# Fitting an antibody to an ArsR family regulator

How can an antibody grip a surface where small nonpolar side chains lie among charges of both signs? It has to cover the former without stranding the latter. That is the problem posed by this site on an ArsR family transcriptional regulator from Aeromicrobium, whose sequence here may represent only one domain.

Target: MELDDAILHALADGGREPQLVAEAVGAPLDDVRARLSILEAAGAVVSVELPSQPPRQQYRLTASAD

Starting antibody Fv: VH: QVQLKQSGAELVRPGASVKLSCKASGYTFTFPISNWLKKRPGQGLEWIARIYVNFGLAYYNENFKDKATLTAEKSSSNVYMQLSSLTSEDSAVYFCARRLRDDDGDEPSEYDVWGTGTTVTVSS VL: DIVMTQSQKFMSTSGGDRVSITCKTSQNVHNNLAWFQQKPGQSPKLLIYSASTRATGVSDRFTGSGSGTEFIFTISYAQSEDLADYFCHQNFKVLKTFGAGTKLELK

Binder residues are marked VH or VL and numbered sequentially along each chain; residues without a chain label belong to the target. All structures and outcomes here are model predictions, and none has been checked by experiment.

At the start, VH covers the helix bearing H9, A12 and D13 and reaches the strand at R60 and L61. VL meets D13, the loop residue R16, and a helix bearing L20, E23 and A24. Each round is compared with the working design, the best one so far.

## The loops around R16

What does VH D104->E + VL N32->Y do? VH D104, in CDR-H3, hydrogen-bonds to R60 through its backbone, while VL N32, in CDR-L1, has no lasting contact. Predicted binding is stronger, and both substitutions enter the working design. VH E104 makes no persistent contact, but VL Y32 lies against R16. An aromatic ring suits arginine's flat, charged end, which may explain the gain, although neither substitution is tried alone.

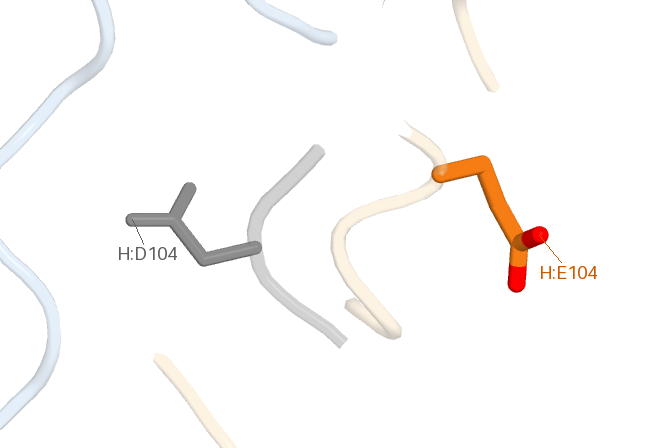
VH D104->E, with no target residue near enough to draw and the old binder overlaid on the new pose; close-ups show old side chains in gray, new ones in orange and target residues in blue. Here and below, any dashes link polar atoms that lie close in one sampled model; only those that persist from model to model count as bonds in the text.

How does VL Y32->H + VL N91->Y fare? VL Y32 rests on R16, and VL N91, in CDR-L3, bonds to R16 through its backbone. Predicted affinity falls, so the pair is dropped. VL Y91 keeps the backbone bond, but VL H32 only grazes R16, and VH S109 loses a backbone bond with D13. Reduced cover for R16 is a plausible cause, though either substitution could be responsible.

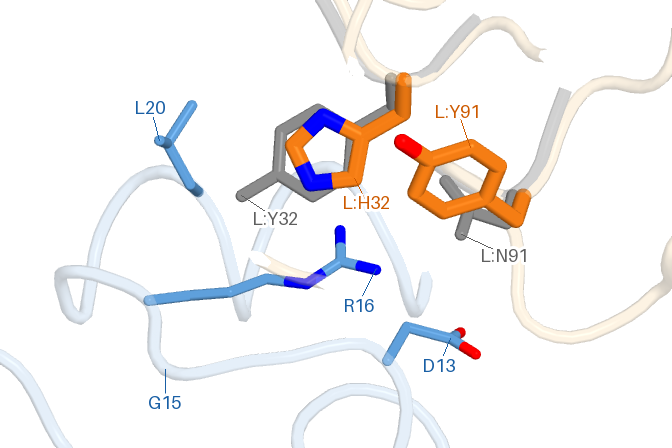
VL Y32->H + VL N91->Y, shown with D13, G15, R16 and L20.

What follows from VH G105->S + VL F92->V? VH G105 brushes G15, Q58 and R60; VL F92 bonds to R16 through its backbone and leans on L20, E23 and A24. Predicted binding is essentially unchanged, and neither is kept. VH S105 remains peripheral, VL V92 retains the backbone bond and the E23 contact, and VL Y32 shifts from R16 to L20. The phenylalanine ring seems dispensable, though opposing effects could be cancelling.

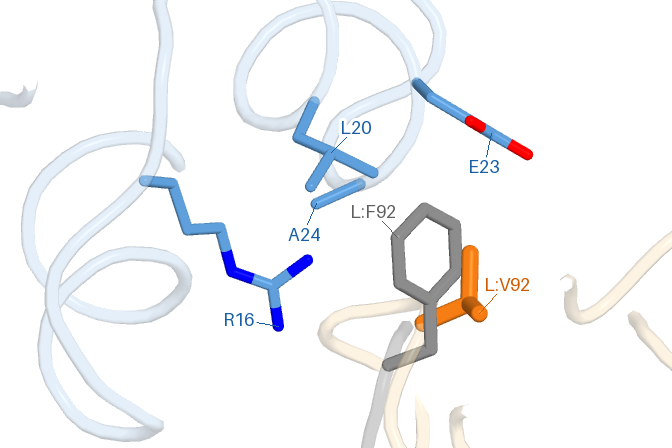
VL F92->V, shown with R16, L20, E23 and A24.

What happens with VL N91->D, at a residue whose backbone bonds to R16? Predicted binding is weaker, and the asparagine stays. The bond survives, but the new carboxylate sits close to D13, and VH S109 again loses its backbone bond there. Repulsion between the acids probably outweighs new contacts elsewhere, including a salt bridge from VH R99 to D13.

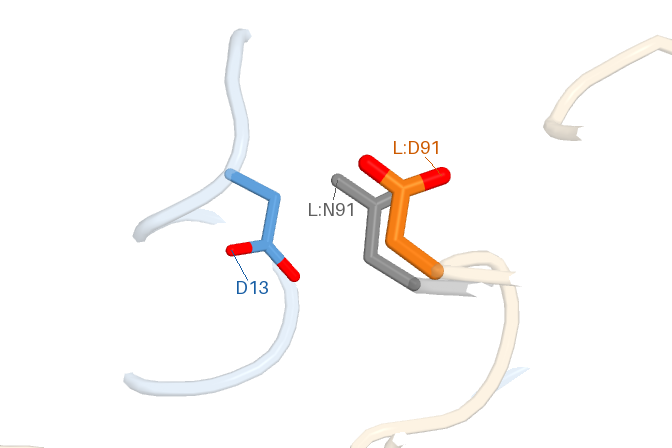
VL N91->D, shown with D13.

## CDR-L3 along the helix at E23 and A24

What about VL F92->L, replacing the ring that lies across L20, E23 and A24? Predicted affinity rises, and leucine joins the working design. VL L92 keeps only the backbone bond to R16, but VL Y32 now reaches L20 as well, and VL V94 forms a backbone-to-backbone bond with A24. Removing the ring may let these neighbors settle closer. Smaller size cannot be the whole story, since valine brought no gain in its paired round.

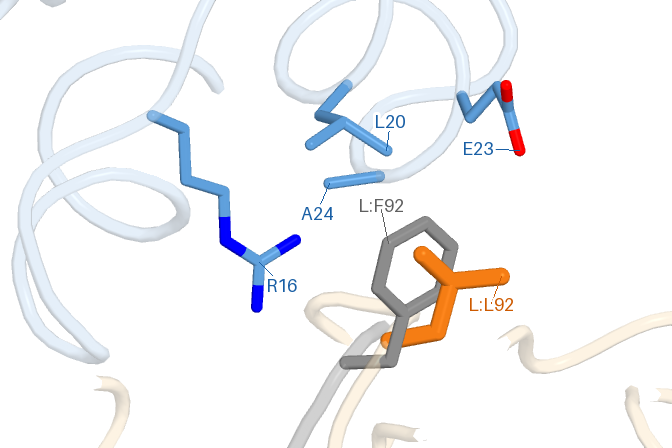
VL F92->L, shown with R16, L20, E23 and A24.

How does the interface respond to VL K93->F? The lysine lies against A24 and hydrogen-bonds to the backbone of E23. Predicted binding is reduced, and the substitution is discarded. The ring makes only glancing contact with those residues, while VH R50 and VH L57 lose hydrogen bonds to H9. A bulky aromatic group may fit this helix end poorly and disturb the wider pose.

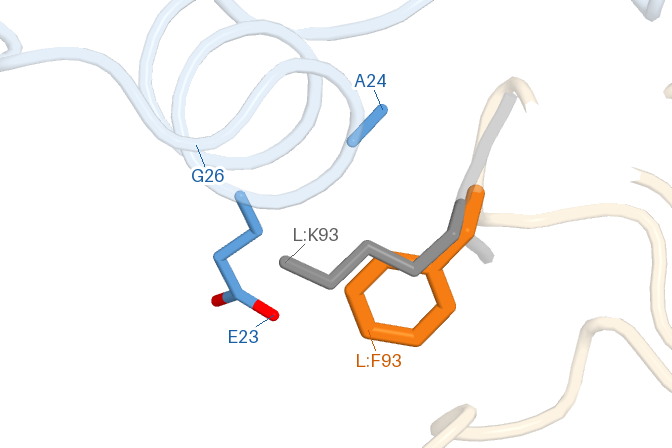
VL K93->F, shown with E23, A24 and G26.

## VH beside the H9 helix and the target's tail

What does the charge reversal VH R99->E bring? This CDR-H3 arginine touches D13 and hydrogen-bonds to the backbone of A12. Predicted affinity holds level, and the arginine is retained. VH E99 puts negative charge near D13, but VH S109 regains its backbone bond to that residue, perhaps compensating. An acid near D13 therefore does not always carry a predicted cost.

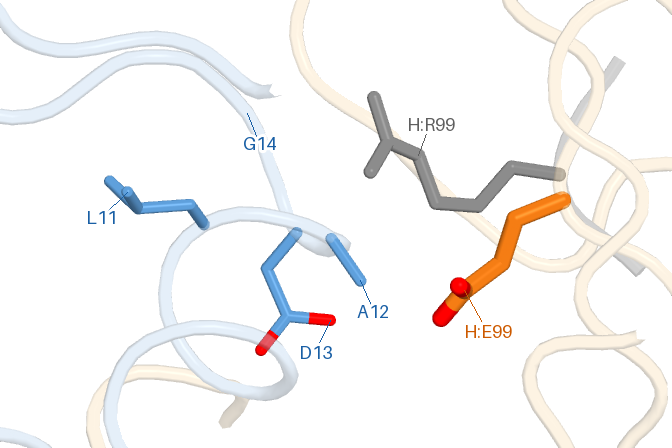
VH R99->E, shown with L11, A12, D13 and G14.

Does VH N54->T make a difference? In the working design, this CDR-H2 asparagine only skims S64. Predicted binding is about the same, so the substitution is not adopted. Threonine makes no lasting contact, which suggests that this position contributes little.

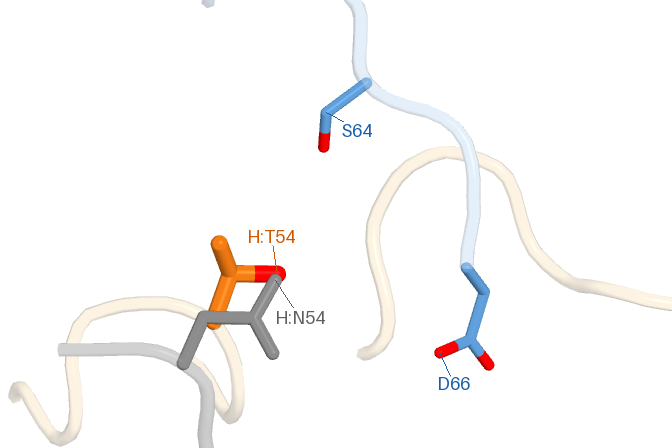
VH N54->T, shown with S64 and D66.

And VH A58->P, at a CDR-H2 alanine that lightly touches M1 and H9? Predicted binding is improved, and proline is carried forward. It merely brushes H9, and VH R50 loses a hydrogen bond to that histidine, so the contacts do not explain the gain. Proline restricts backbone motion and might steady the adjacent VH L57 and VH Y59.

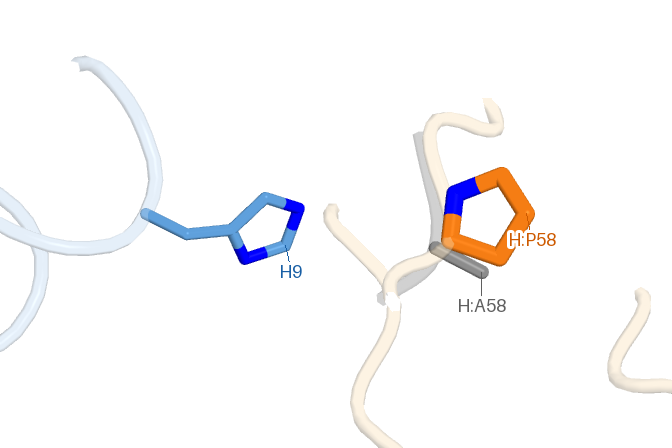
VH A58->P, shown with H9.

## CDR-H1 and the VL contact surface

What comes of VH F29->Y + VL K93->T? VH F29, in CDR-H1, has no stable contact with the target, and VL K93 by now just rests on A24. There is no clear change in predicted affinity, and both are left out. VH Y29 stays off the target, while VL T93 preserves the A24 contact. Alongside the phenylalanine result, this suggests that fit against A24 matters more than positive charge.

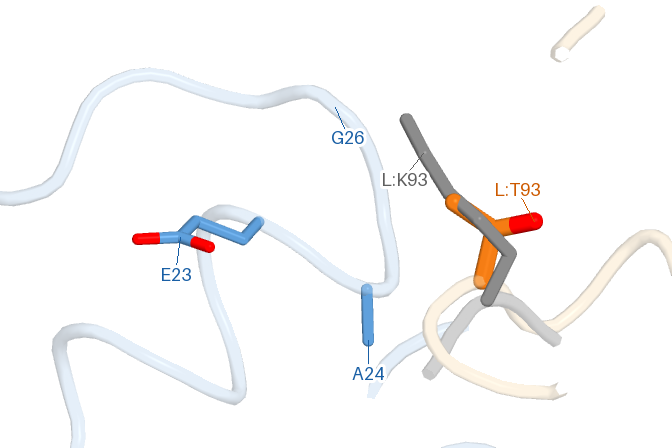
VL K93->T, shown with E23, A24 and G26.

How does VH F31->I compare? This CDR-H1 ring covers L61, T62 and A63. Predicted binding is unchanged, and phenylalanine remains. Isoleucine gives up T62 but still meets L61 and A63, so nonpolar cover appears sufficient here, with or without an aromatic ring.

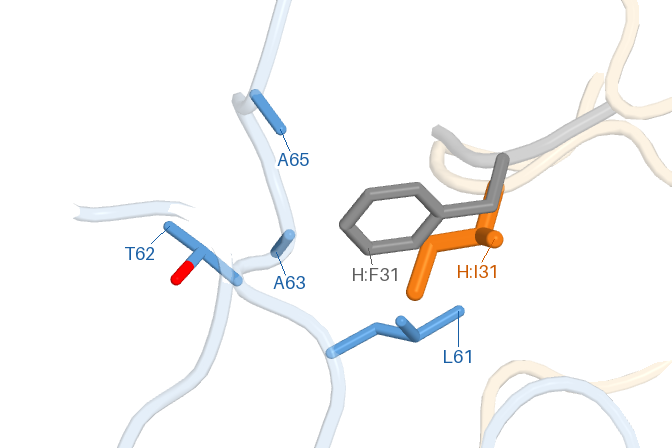
VH F31->I, shown with L61, T62, A63 and A65.

What happens with VL L92->F, now that VH P58 is in place? The leucine's contact is its backbone bond to R16. Predicted affinity falls, and leucine stays. The ring returns to E23 and A24, but VL Y32 leaves L20 and VL V94 loses its backbone bond with A24. This mirrors the earlier exchange and supports the inference that the ring gains contacts at its neighbors' expense.

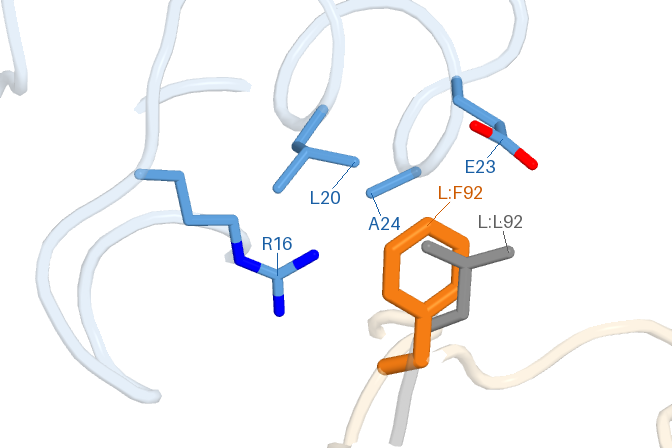
VL L92->F, shown with R16, L20, E23 and A24.

Where does VL Y32->E + VL N91->T lead? VL Y32 spans R16 and L20, while VL N91 touches D13 and bonds to R16 through its backbone. Predicted binding is weaker, and the pair is set aside. VL E32 forms a salt bridge with R16, but the packing on L20 and D13 at these positions disappears, as does the bond from VL L92 to R16. VH E110 also ends up near the like-charged D13. The salt bridge seems insufficient to offset all this, though the two substitutions cannot be judged separately.

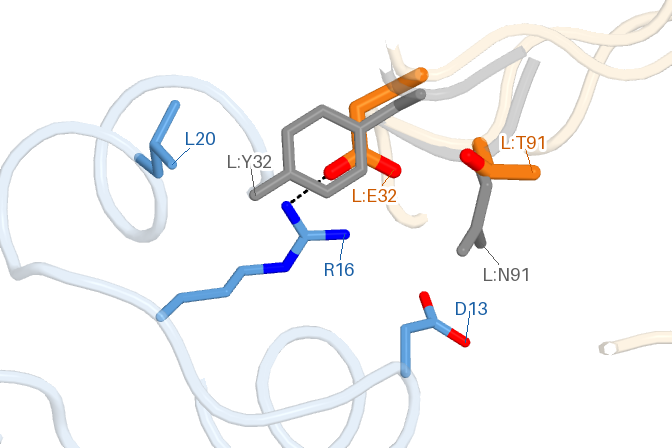
VL Y32->E + VL N91->T, shown with D13, R16 and L20.

What is the effect of VL V94->F? This CDR-L3 valine nestles against H9 and A10 while its backbone pairs with that of A24. Predicted binding is far weaker, and valine is kept. The complex has no reliable pose, so new contacts cannot be described. Most likely, the space where the helices meet is too tight for a ring.

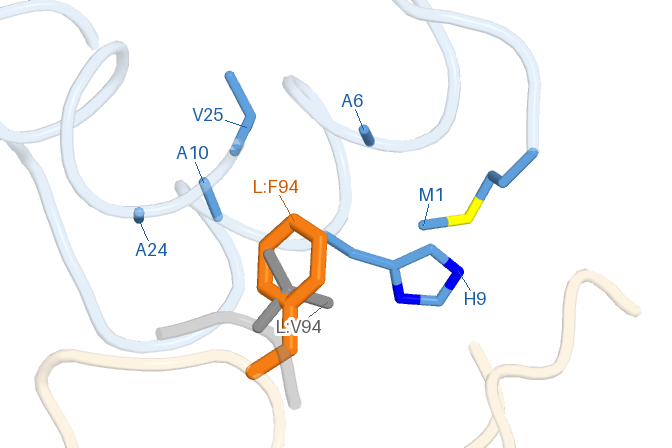
VL V94->F, shown with M1, A6, H9, A10, A24 and V25.

How does VL N91->R play out, at the asparagine that touches D13 and bonds to R16? Predicted affinity is about level, and the working design stands. Arginine keeps the backbone bond to R16 and adds a hydrogen bond to the backbone of D13, but brings positive charge close to R16. Those effects may cancel.

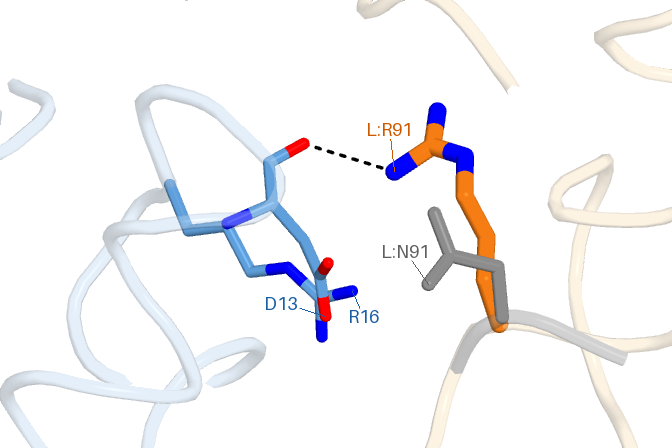
VL N91->R, shown with D13 and R16.

## The nonpolar patch at L8, A12 and L61

What does VH Y52->L + VH D103->P do? VH Y52, in CDR-H2, lies on L61, and VH D103, in CDR-H3, has no persistent contact. Predicted binding is stronger, and both are adopted. VH L52 sits against L8, H9 and A12, while VH P103 covers A12 and L61. Nearby, VH F55 reaches L8, VH E104 meets A63, and VH R50 regains its hydrogen bond to H9. Fuller burial of this nonpolar patch is the likely reason, with credit belonging to the pair.

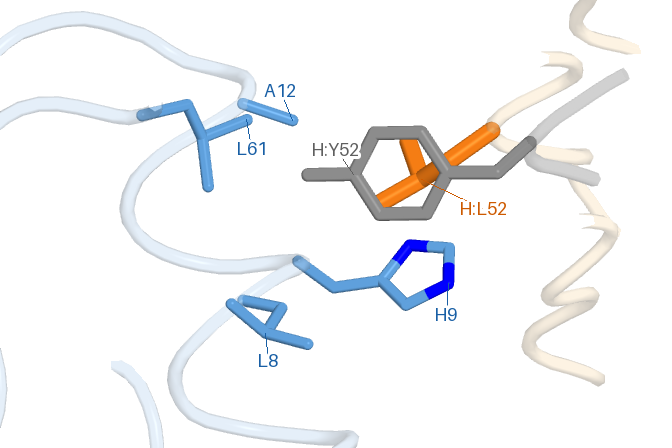
VH Y52->L, shown with L8, H9, A12 and L61.

## The whole interface

The best design overall carries VH Y52->L + VH A58->P + VH D103->P + VH D104->E + VL N32->Y + VL F92->L. Its predicted binding is far stronger than that of the starting antibody, and its interface is modelled with confidence.

Its sequences: VH: QVQLKQSGAELVRPGASVKLSCKASGYTFTFPISNWLKKRPGQGLEWIARILVNFGLPYYNENFKDKATLTAEKSSSNVYMQLSSLTSEDSAVYFCARRLRDPEGDEPSEYDVWGTGTTVTVSS VL: DIVMTQSQKFMSTSGGDRVSITCKTSQNVHNYLAWFQQKPGQSPKLLIYSASTRATGVSDRFTGSGSGTEFIFTISYAQSEDLADYFCHQNLKVLKTFGAGTKLELK

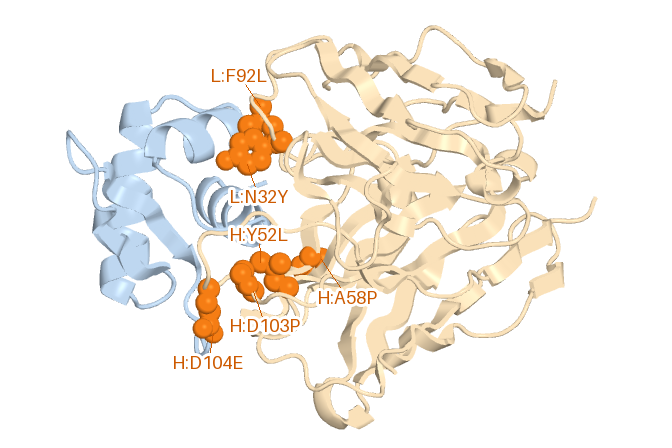
The final complex, with the target in pale blue, the binder in pale orange and side chains that differ from the start as orange spheres.

## What this target wants from a binder

The predictions favor nonpolar cover over L8, A12 and L61, supplied by VH L52, VH P103 and their neighbors, with either phenylalanine or isoleucine at VH 31. VH L57 and VH Y59 lie against H9, with proline preferred to alanine between them. D13 is held by salt bridges from VH R50 and VL K96 and by hydrogen bonds from VH S109, although these positions are never varied.

Across R16 and L20, the favored designs carry tyrosine at VL 32. In CDR-L3, the backbone bonds to R16 and A24, and the side chains apparently need to leave it room: asparagine or arginine at VL 91, leucine at VL 92, lysine or threonine at VL 93, and compact valine at VL 94.

The predictions argue against an acid at VL 91, against the tested pairs that replace VL Y32 and VL N91 together, and against phenylalanine at VL 92, VL 93 and, above all, VL 94.